The target is an N-acetyltransferase domain-containing protein from Branchiostoma, possibly a single domain of it.

Target sequence: MQASNVPQLIIREVERNNRNRRTFVQVSRDTCGENFSPGEDNRIFFGYQHTHPHEQPHTKQPIAVASVLPALPEDTHPSSNFRSRHYHMLTFLFVKRDFQQMGYGRHMTEHVQRVMTSSLPRPIRVQSAAKAVHFFEKLGYTAVGEPIECVCAGTFLFRTLQNMEKQVSS

Starting antibody Fv, numbered sequentially along each chain: VH: QVQLQQPGSELVRPGASVKLSCKASGYDLFLNEAHWVKQRPGQGLEWIGNILKNFNFINYNEKFKRKATLTVDTSSNTAYMELSSLTSEDSAVYFCTVNAFKYWGQGTSVTVSS VL: DVVMTQTPLSLPVSLGDQASISCRSSQSLLGSDGNTYLHWYLQKPGQSPKLLIYKASNRASGVPDRFSGSGSGTDFTLKISRVEAEDLGVYFCSQTLFREVTFGGGTKLEIK

Structure prediction before any mutation:
Amino acid sequence: MQASNVPQLIIREVERNNRNRRTFVQVSRDTCGENFSPGEDNRIFFGYQHTHPHEQPHTKQPIAVASVLPALPEDTHPSSNFRSRHYHMLTFLFVKRDFQQMGYGRHMTEHVQRVMTSSLPRPIRVQSAAKAVHFFEKLGYTAVGEPIECVCAGTFLFRTLQNMEKQVSS
Amino acid sequence: QVQLQQPGSELVRPGASVKLSCKASGYDLFLNEAHWVKQRPGQGLEWIGNILKNFNFINYNEKFKRKATLTVDTSSNTAYMELSSLTSEDSAVYFCTVNAFKYWGQGTSVTVSS
Amino acid sequence: DVVMTQTPLSLPVSLGDQASISCRSSQSLLGSDGNTYLHWYLQKPGQSPKLLIYKASNRASGVPDRFSGSGSGTDFTLKISRVEAEDLGVYFCSQTLFREVTFGGGTKLEIK
Repeated sequence: MQASNVPQLIIREVERNNRNRRTFVQVSRDTCGENFSPGEDNRIFFGYQHTHPHEQPHTKQPIAVASVLPALPEDTHPSSNFRSRHYHMLTFLFVKRDFQQMGYGRHMTEHVQRVMTSSLPRPIRVQSAAKAVHFFEKLGYTAVGEPIECVCAGTFLFRTLQNMEKQVSS
Repeated sequence: QVQLQQPGSELVRPGASVKLSCKASGYDLFLNEAHWVKQRPGQGLEWIGNILKNFNFINYNEKFKRKATLTVDTSSNTAYMELSSLTSEDSAVYFCTVNAFKYWGQGTSVTVSS
Repeated sequence: DVVMTQTPLSLPVSLGDQASISCRSSQSLLGSDGNTYLHWYLQKPGQSPKLLIYKASNRASGVPDRFSGSGSGTDFTLKISRVEAEDLGVYFCSQTLFREVTFGGGTKLEIK
């Protein structure tokens, strides 16, 4: 029996409701100490670690969360305006601290990218913190313009923001 | 080039509210942070708070938490600060500033007078 | 809150003098990324503050090299090697390491 060495999540898109917002915030707080929640019109994805058959099935918490602002079909032309609704925007990606450096961030991001581009084949944009720029570069994102200094939190999370974009693969 | 345009002055009555504007050009207020700073005549600078609209991220100095409300109108690329329940202690110049305090508006002078 | 203490409150000078302004923080301003989040501004009468030095020692674009910043941890100094008339005004330090941004009380650089 061949076992996979690739880290795997069970990834589900979830509805916007108070319970799911609280869960998202809990993962955000665990990851960066801030209470971030998905914006209006964002699609929300939860990533779960595989469970053993004998664990409690009704109390699972996701170990990773993501949110995305979808491109609008009617915005058909590319734009140098970074917030143009021609593009999907990956707004948040969090992986709980104890599960970082295990490939879960990459798995979550690639899944979300596949889902979004399958429904509407548009490039995906992200505003990346400085420490995550290399992570997104490995996933095929490229910088758009210069980094912008930002004073948004008392931690290093938002010292600079780098606009980045990934093209749709052919 | 980044520019921040603020009205020059506002004259208001005690107990009223005022909504101050900061229109940006060359800088997208949906994607990037904006700050507000108070300066009373002949005195130092007090940070009021910041907003990053894209992330629904708003921080206030505790002193101003019940005084100020920060918003951004993305369609006009304009940051707003509403000051409520005005008293003479609120008479000051109010600056908006962006990009880690690199770019500043010229400030709005608010005078609270009975 | 991180308290920023500037000295002196007023610094009278003659043109051509060297000037030195001190800023002390109640907590270290060294971030986990190795940067020191201490900045200096000049405000002339009726104007908004202008950034001079960011991250303790880096001159902002267009700032003359007679301005220099130094220091680390909690103690910082702004030096002007030869004061010119355009340098007169109020100097502020600030810290941006912590959530609540704080400013020093200011130092007025003025003619004797």

All structures and outcomes are computational predictions, so any gain, loss or preservation of binding is computed rather than measured.

## Design 1

What does VH A100P, in CDR-H3, do to the starting design?

Result: The calculation disfavors it. VH A100 rests against target E149, whereas proline meets target V151 instead. Proline restricts the backbone and has no amide hydrogen, so it may fit this loop poorly. The starting sequence remains the working design.

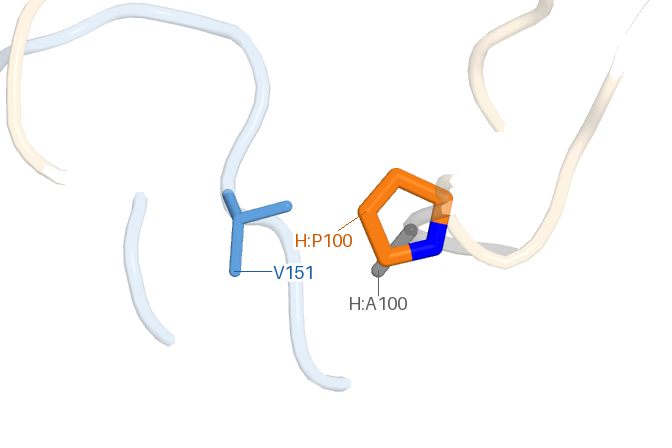
VH A100P near target V151, with the old binder laid onto the new pose, the old side chain gray, the new one orange and target residues blue. The close-ups each come from a single predicted structure, whose polar contacts are dashed; some don't hold up in repeat predictions, and the text doesn't count them.

## Design 2

How does VH F55L, in CDR-H2, fare?

Result: The modelled interface deteriorates. VH F55 nestles against an aromatic patch formed by target F36, F92 and F158. With leucine, the complex cannot be modelled reliably, so its contacts are unknown. The shorter, branched side chain may lack the reach to cover this patch, and phenylalanine stays.

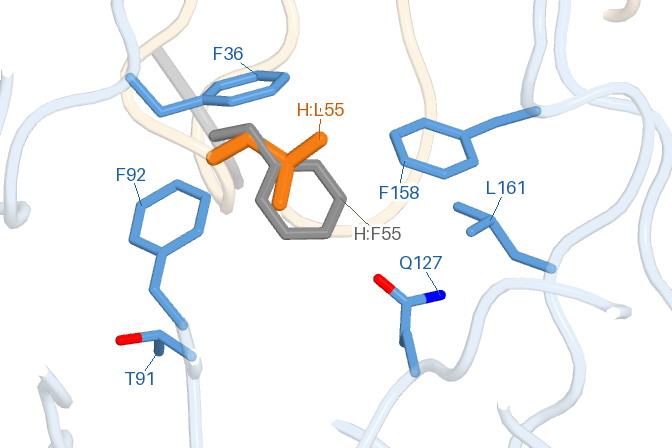
VH F55L with target F36, T91, F92, Q127, F158 and L161.

## Design 3

What follows from VH L52M, also in CDR-H2?

Result: This substitution is favored by the calculation. Leucine only grazes target C152, while methionine sits firmly against it, probably because its flexible, unbranched chain reaches farther. Nearby, VH F55 gains contact with target L161, and VH N56 hydrogen-bonds to target S37 and lies against G39. VH M52 enters the working design.

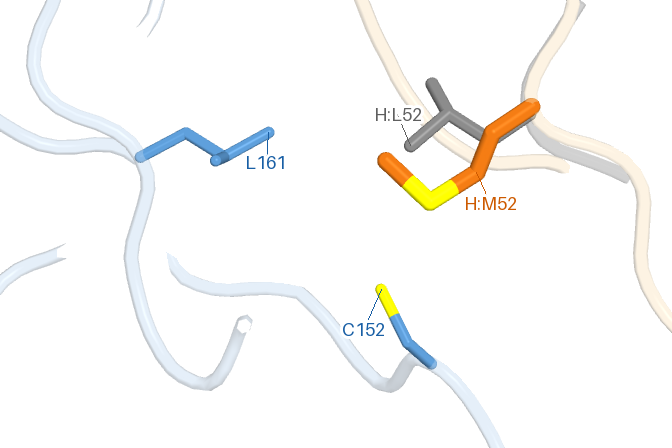
VH L52M with target C152 and L161.

## Design 4

How does the calculation treat VH M52R + VH N99R + VL A60V?

Result: The combination is disfavored. VH R52 gives up methionine's close fit to target C152 and only brushes Q127, C150 and L161. In CDR-H3, VH R99 loses asparagine's light touch on target I148 and E149, while VL position 60 in CDR-L2 makes no lasting contact in either form.

The backbone hydrogen bond from VH T74 to target R83 also disappears, as does the contact of VH A100 with target E149. A charge may be unwelcome at VH position 52, but no substitution is isolated here, and none is kept.

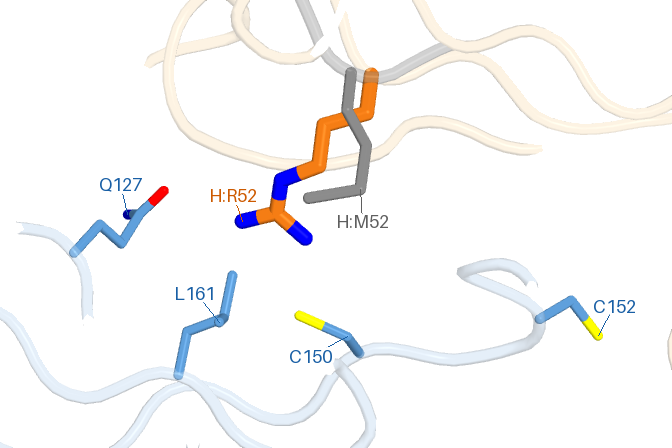
VH M52R with target Q127, C150, C152 and L161.

## Design 5

What happens with VH H35W, in CDR-H1?

Result: The modelled interface deteriorates sharply. VH H35 touches target V151 and hydrogen-bonds to its backbone. The tryptophan variant yields no dependable model of the complex. Its larger ring system plausibly crowds the space that target V151 occupies, and histidine is retained.

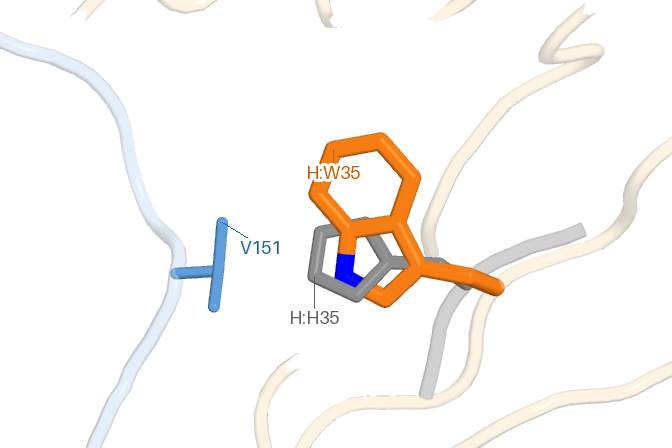
VH H35W with target V151.

## Design 6

What is the effect of VH N56Y, in CDR-H2?

Result: The calculation strongly disfavors it. VH N56 hydrogen-bonds to target S37 and to the backbone of P38, while lying against G39. Tyrosine keeps only the contact with target G39. A compact amide appears to match the polar groups of this loop in a way that a long aromatic side chain cannot, so asparagine stays.

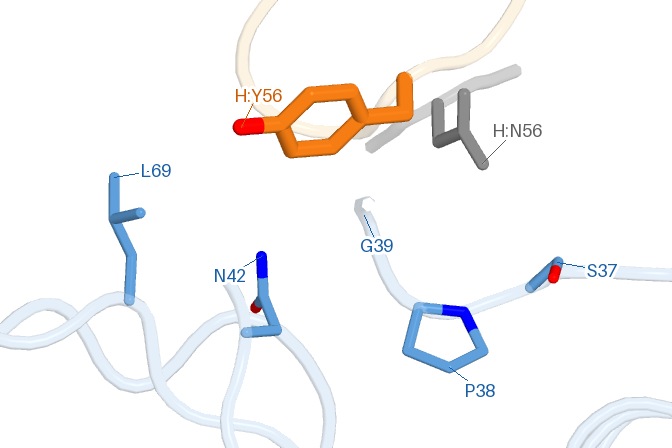
VH N56Y with target S37, P38, G39, N42 and L69.

## Design 7

How does VH N99E + VH F101Y + VL Y37R compare with the working design?

Result: It is heavily disfavored by the calculation. Beforehand, VH N99 skims target I148 and E149, VH F101 meets target V151, and VL Y37 in CDR-L1 lies against target R159. Afterwards, the binder has no trustworthy placement. Glutamate near target E149 and arginine near target R159 could each bring like charges together, and the added hydroxyl may suit V151 poorly. These possibilities cannot be separated, and all three substitutions are dropped.

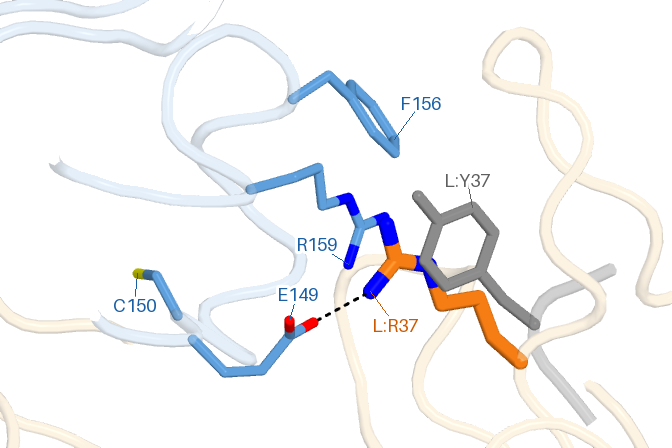
VL Y37R with target E149, C150, F156 and R159.

## Design 8

What does VH F55Y do in CDR-H2?

Result: The modelled interface improves. Tyrosine keeps the contacts with target F36 and F92 and trades those with F158 and L161 for contact with Q127, including a hydrogen bond. VH F30 also reaches target L69. The likely advantage is that the ring still covers part of the aromatic patch while the hydroxyl finds a polar partner at its edge. The working design now carries VH M52 and Y55.

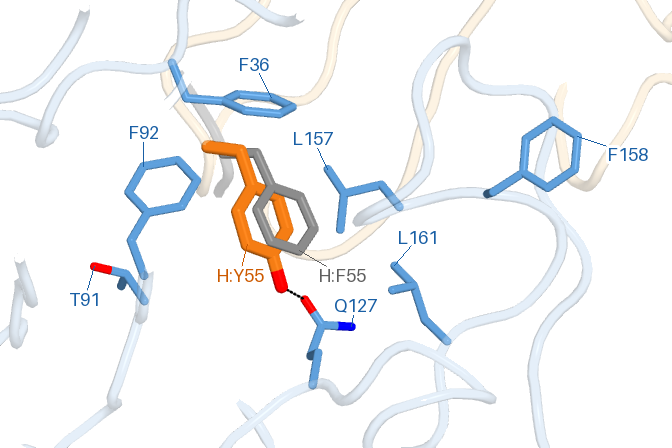
VH F55Y with target F36, T91, F92, Q127, L157, F158 and L161.

## Design 9

How does the neighboring substitution VH N54L turn out?

Result: The calculation disfavors it. VH N54 lightly touches target M89, T91 and Q127. Leucine sits more closely against target M89 and T91, and VH Y55 also gains T91. However, VH E33 loses contact with target V151, and VH T74 with target R83. Tighter local packing may come at the expense of the fit elsewhere, and asparagine remains.

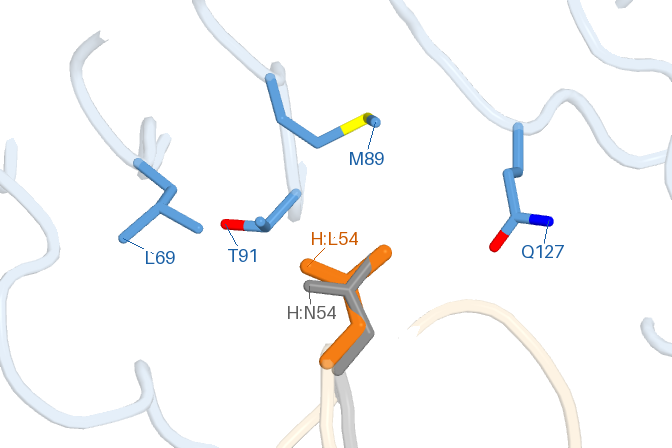
VH N54L with target L69, M89, T91 and Q127.

## Design 10

What comes of VH F101R, in CDR-H3?

Result: A large deterioration of the modelled interface follows. VH F101 offers a nonpolar face to target V151, and with arginine the prediction settles on no reliable arrangement. A charged group is probably costly to bury beside valine, which has no side-chain group to compensate it. Phenylalanine is kept.

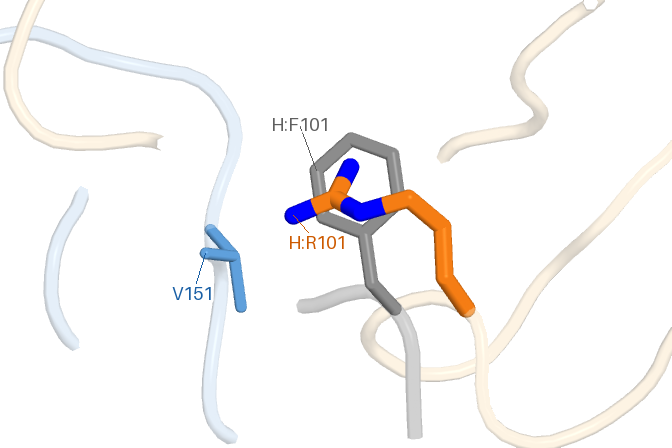
VH F101R with target V151.

## Design 11

What is the outcome of VH Y55K + VL S32G + VL L97A?

Result: Together they are favored by the calculation. VH K55 gives up tyrosine's hydrogen bond to target Q127 but lies against F36, F92 and F158. Lysine's long hydrocarbon stem can cover aromatic rings, and its charged tip may interact with their faces.

In CDR-L1, VL G32 grazes target F156 where serine had no stable contact, and VL D33 now rests against that ring. In CDR-L3, VL A97 loses leucine's backbone hydrogen bond to target R159, only brushing it and F156. VH F30 lets go of target L69. No single substitution can be credited, and all three join VH M52 in the working design.

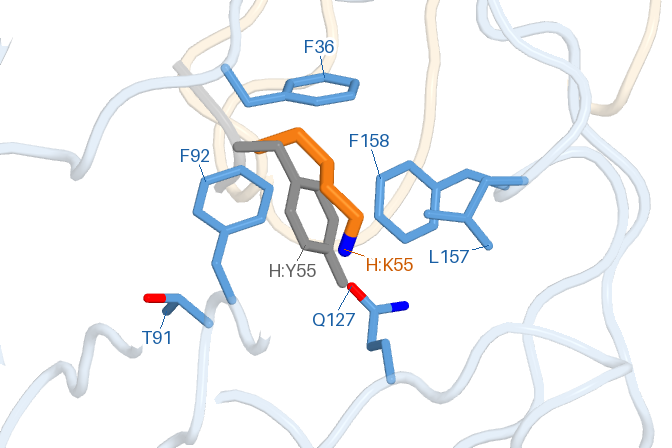
VH Y55K with target F36, T91, F92, Q127, L157 and F158.

## Design 12

Where does VH N99D + VH A100P + VL G32S stand against the working design?

Result: The modelled interface deteriorates greatly. In the working design, VH N99 hydrogen-bonds to the backbone of target E149, and aspartate, whose charged side chain cannot donate such a bond, loses steady contact. Proline at VH position 100 shifts from target E149 and C150 to C150 and V151. VL S32 skims target F156 much as glycine does.

VH F101 also loses target V151, and VL D33 and Y37 lose target F156. Disturbance of CDR-H3 is a plausible cause, though this design cannot apportion the loss. Nothing is carried forward.

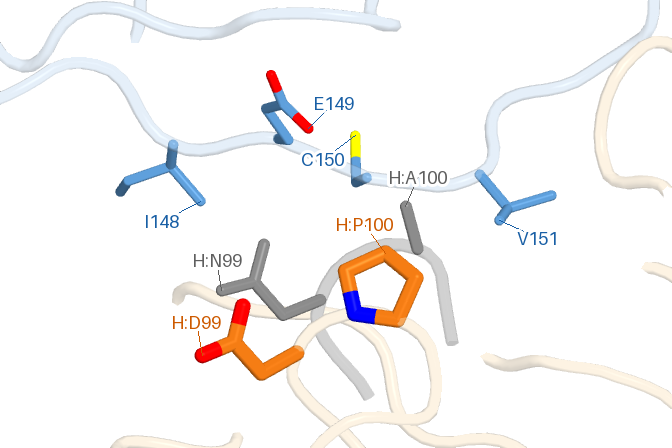
VH A100P and VH N99D with target I148, E149, C150 and V151.

## Design 13

What does VL G32D, in CDR-L1, bring?

Result: It is disfavored by the calculation. Aspartate makes fuller contact with target F156 than glycine does, but VL D33 and Y37 both lose that ring. VH N50 loses its hydrogen bond to the backbone of target V151, while VH E33 gains one to the backbone of target C152 and VH M52 reaches target L161. The new side chain seems to displace useful neighbors, so glycine stays.

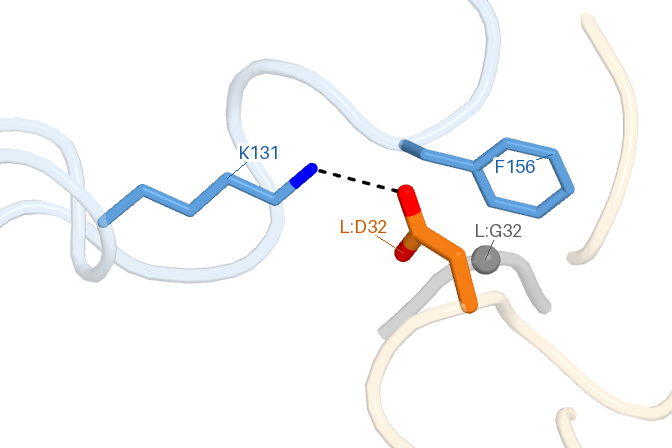
VL G32D with target K131 and F156, the old binder laid onto the new pose.

## Design 14

How is VL R99K, in CDR-L3, judged?

Result: The modelled interface deteriorates. VL R99 forms a salt bridge with target E34, whereas lysine makes only glancing contact with target E34, A153 and G154. Positive charge alone appears insufficient: arginine's longer reach and broad guanidinium group probably make the pairing possible. Arginine is retained.

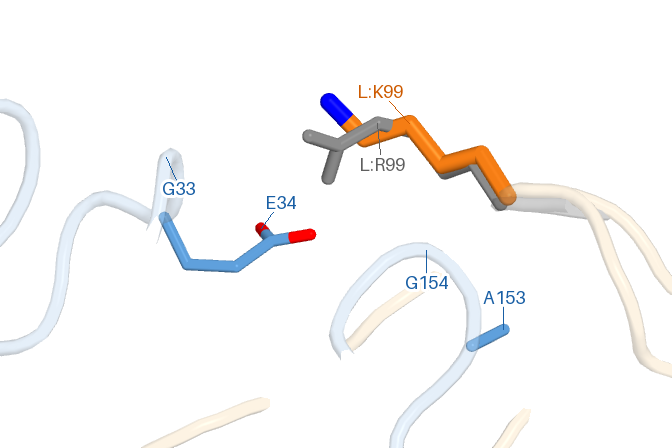
VL R99K with target G33, E34, A153 and G154.

## Design 15

What does VH A100P do on its own in the current working design?

Result: The calculation disfavors it by a wide margin. Alanine contacts target E149 and C150, while proline contacts E149 and V151. The hydrogen bonds from VH N99 and N50 to the backbone of target E149 and V151, respectively, vanish, as does the contact of VH F101 with V151. VH E33 gains a bond to the backbone of target C152.

Proline seems to upset the fit along this target loop, consistent with Design 1, and could by itself account for much of the loss in Design 12. Alanine remains.

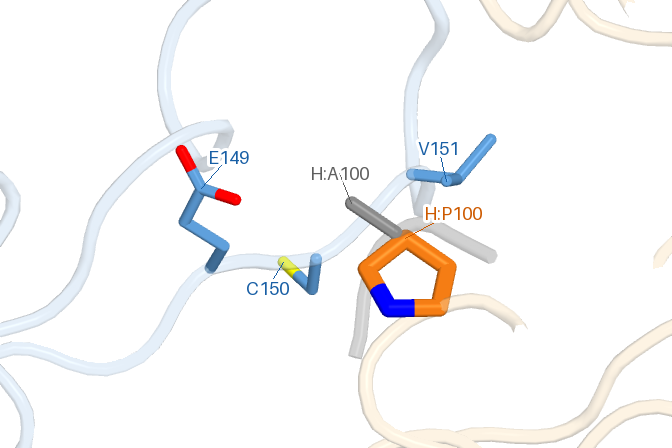
VH A100P with target E149, C150 and V151.

## Design 16

How does VH H35N + VH A100V + VL Y37W perform?

Result: The modelled interface deteriorates markedly. VH N35 only just reaches target V151, which histidine contacts closely. VH V100 adds V151 to alanine's contacts with target E149 and C150. VL W37 keeps target R159 but loses tyrosine's contact with F156.

Elsewhere, VL A97 gains a backbone hydrogen bond to target R159 and VL R99 meets target G154. However, VH N99 loses its bond to target E149, and VL D33 leaves target F156. Reshaping this snug region may cost more than it gains, but the individual effects are unresolved, and the combination is set aside.

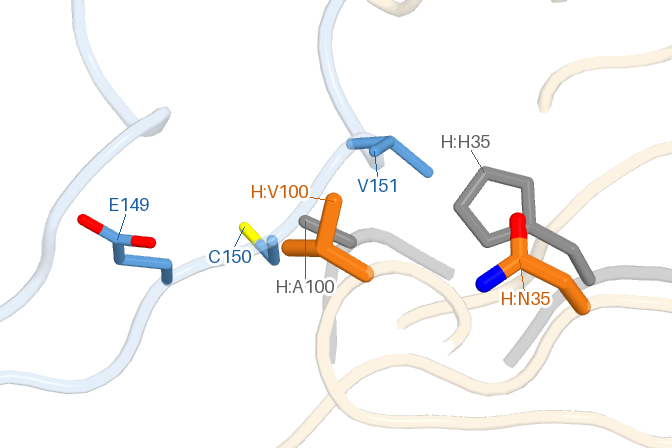
VH A100V and VH H35N with target E149, C150 and V151.

## The final design

Design 11 is the best overall. It differs from the start by VH L52M + VH F55K + VL S32G + VL L97A, and the calculation favors it strongly over the starting design, with a confidently modelled interface.

Final sequence: VH: QVQLQQPGSELVRPGASVKLSCKASGYDLFLNEAHWVKQRPGQGLEWIGNIMKNKNFINYNEKFKRKATLTVDTSSNTAYMELSSLTSEDSAVYFCTVNAFKYWGQGTSVTVSS VL: DVVMTQTPLSLPVSLGDQASISCRSSQSLLGGDGNTYLHWYLQKPGQSPKLLIYKASNRASGVPDRFSGSGSGTDFTLKISRVEAEDLGVYFCSQTAFREVTFGGGTKLEIK

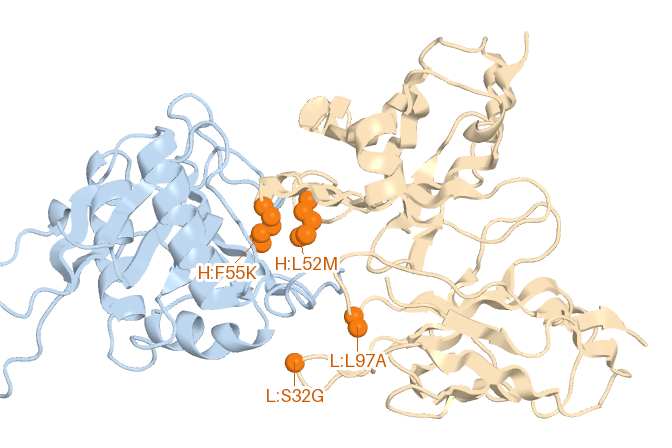
The whole final complex, with the target pale blue, the binder pale orange and side chains that differ from the start as orange spheres.

## What the predictions favor against this target

The heart of the modelled interface is the target loop from E149 to C152. The predictions favor surrounding its V151 with VH H35, VH F101 and VL T96, while VH E33, N50 and N99 hydrogen-bond to the loop's backbone. Small alanine suits VH position 100, and flexible, nonpolar methionine at VH position 52 suits target C152.

The aromatic patch of target F36, F92 and F158 appears to want a long or aromatic side chain at VH position 55. Tyrosine is favored over phenylalanine, and lysine works within the final combination. Asparagines suit VH positions 54 and 56, which hydrogen-bond to target Q127 and the S37 loop, respectively.

Around the rim, the final model pairs VL R99 with target E34, VL K55 with target E149 and VH D28 with target R83, though only the first pairing was probed directly. Glycine at VL position 32 seems to leave room for VL D33 and Y37 against target F156.

The predictions argue against proline at VH position 100, tryptophan at VH 35, arginine at VH 101, tyrosine at VH 56, leucine at VH 54 or 55, aspartate at VL 32 and lysine at VL 99. More generally, they disfavor gaining a local contact at the cost of the surrounding network.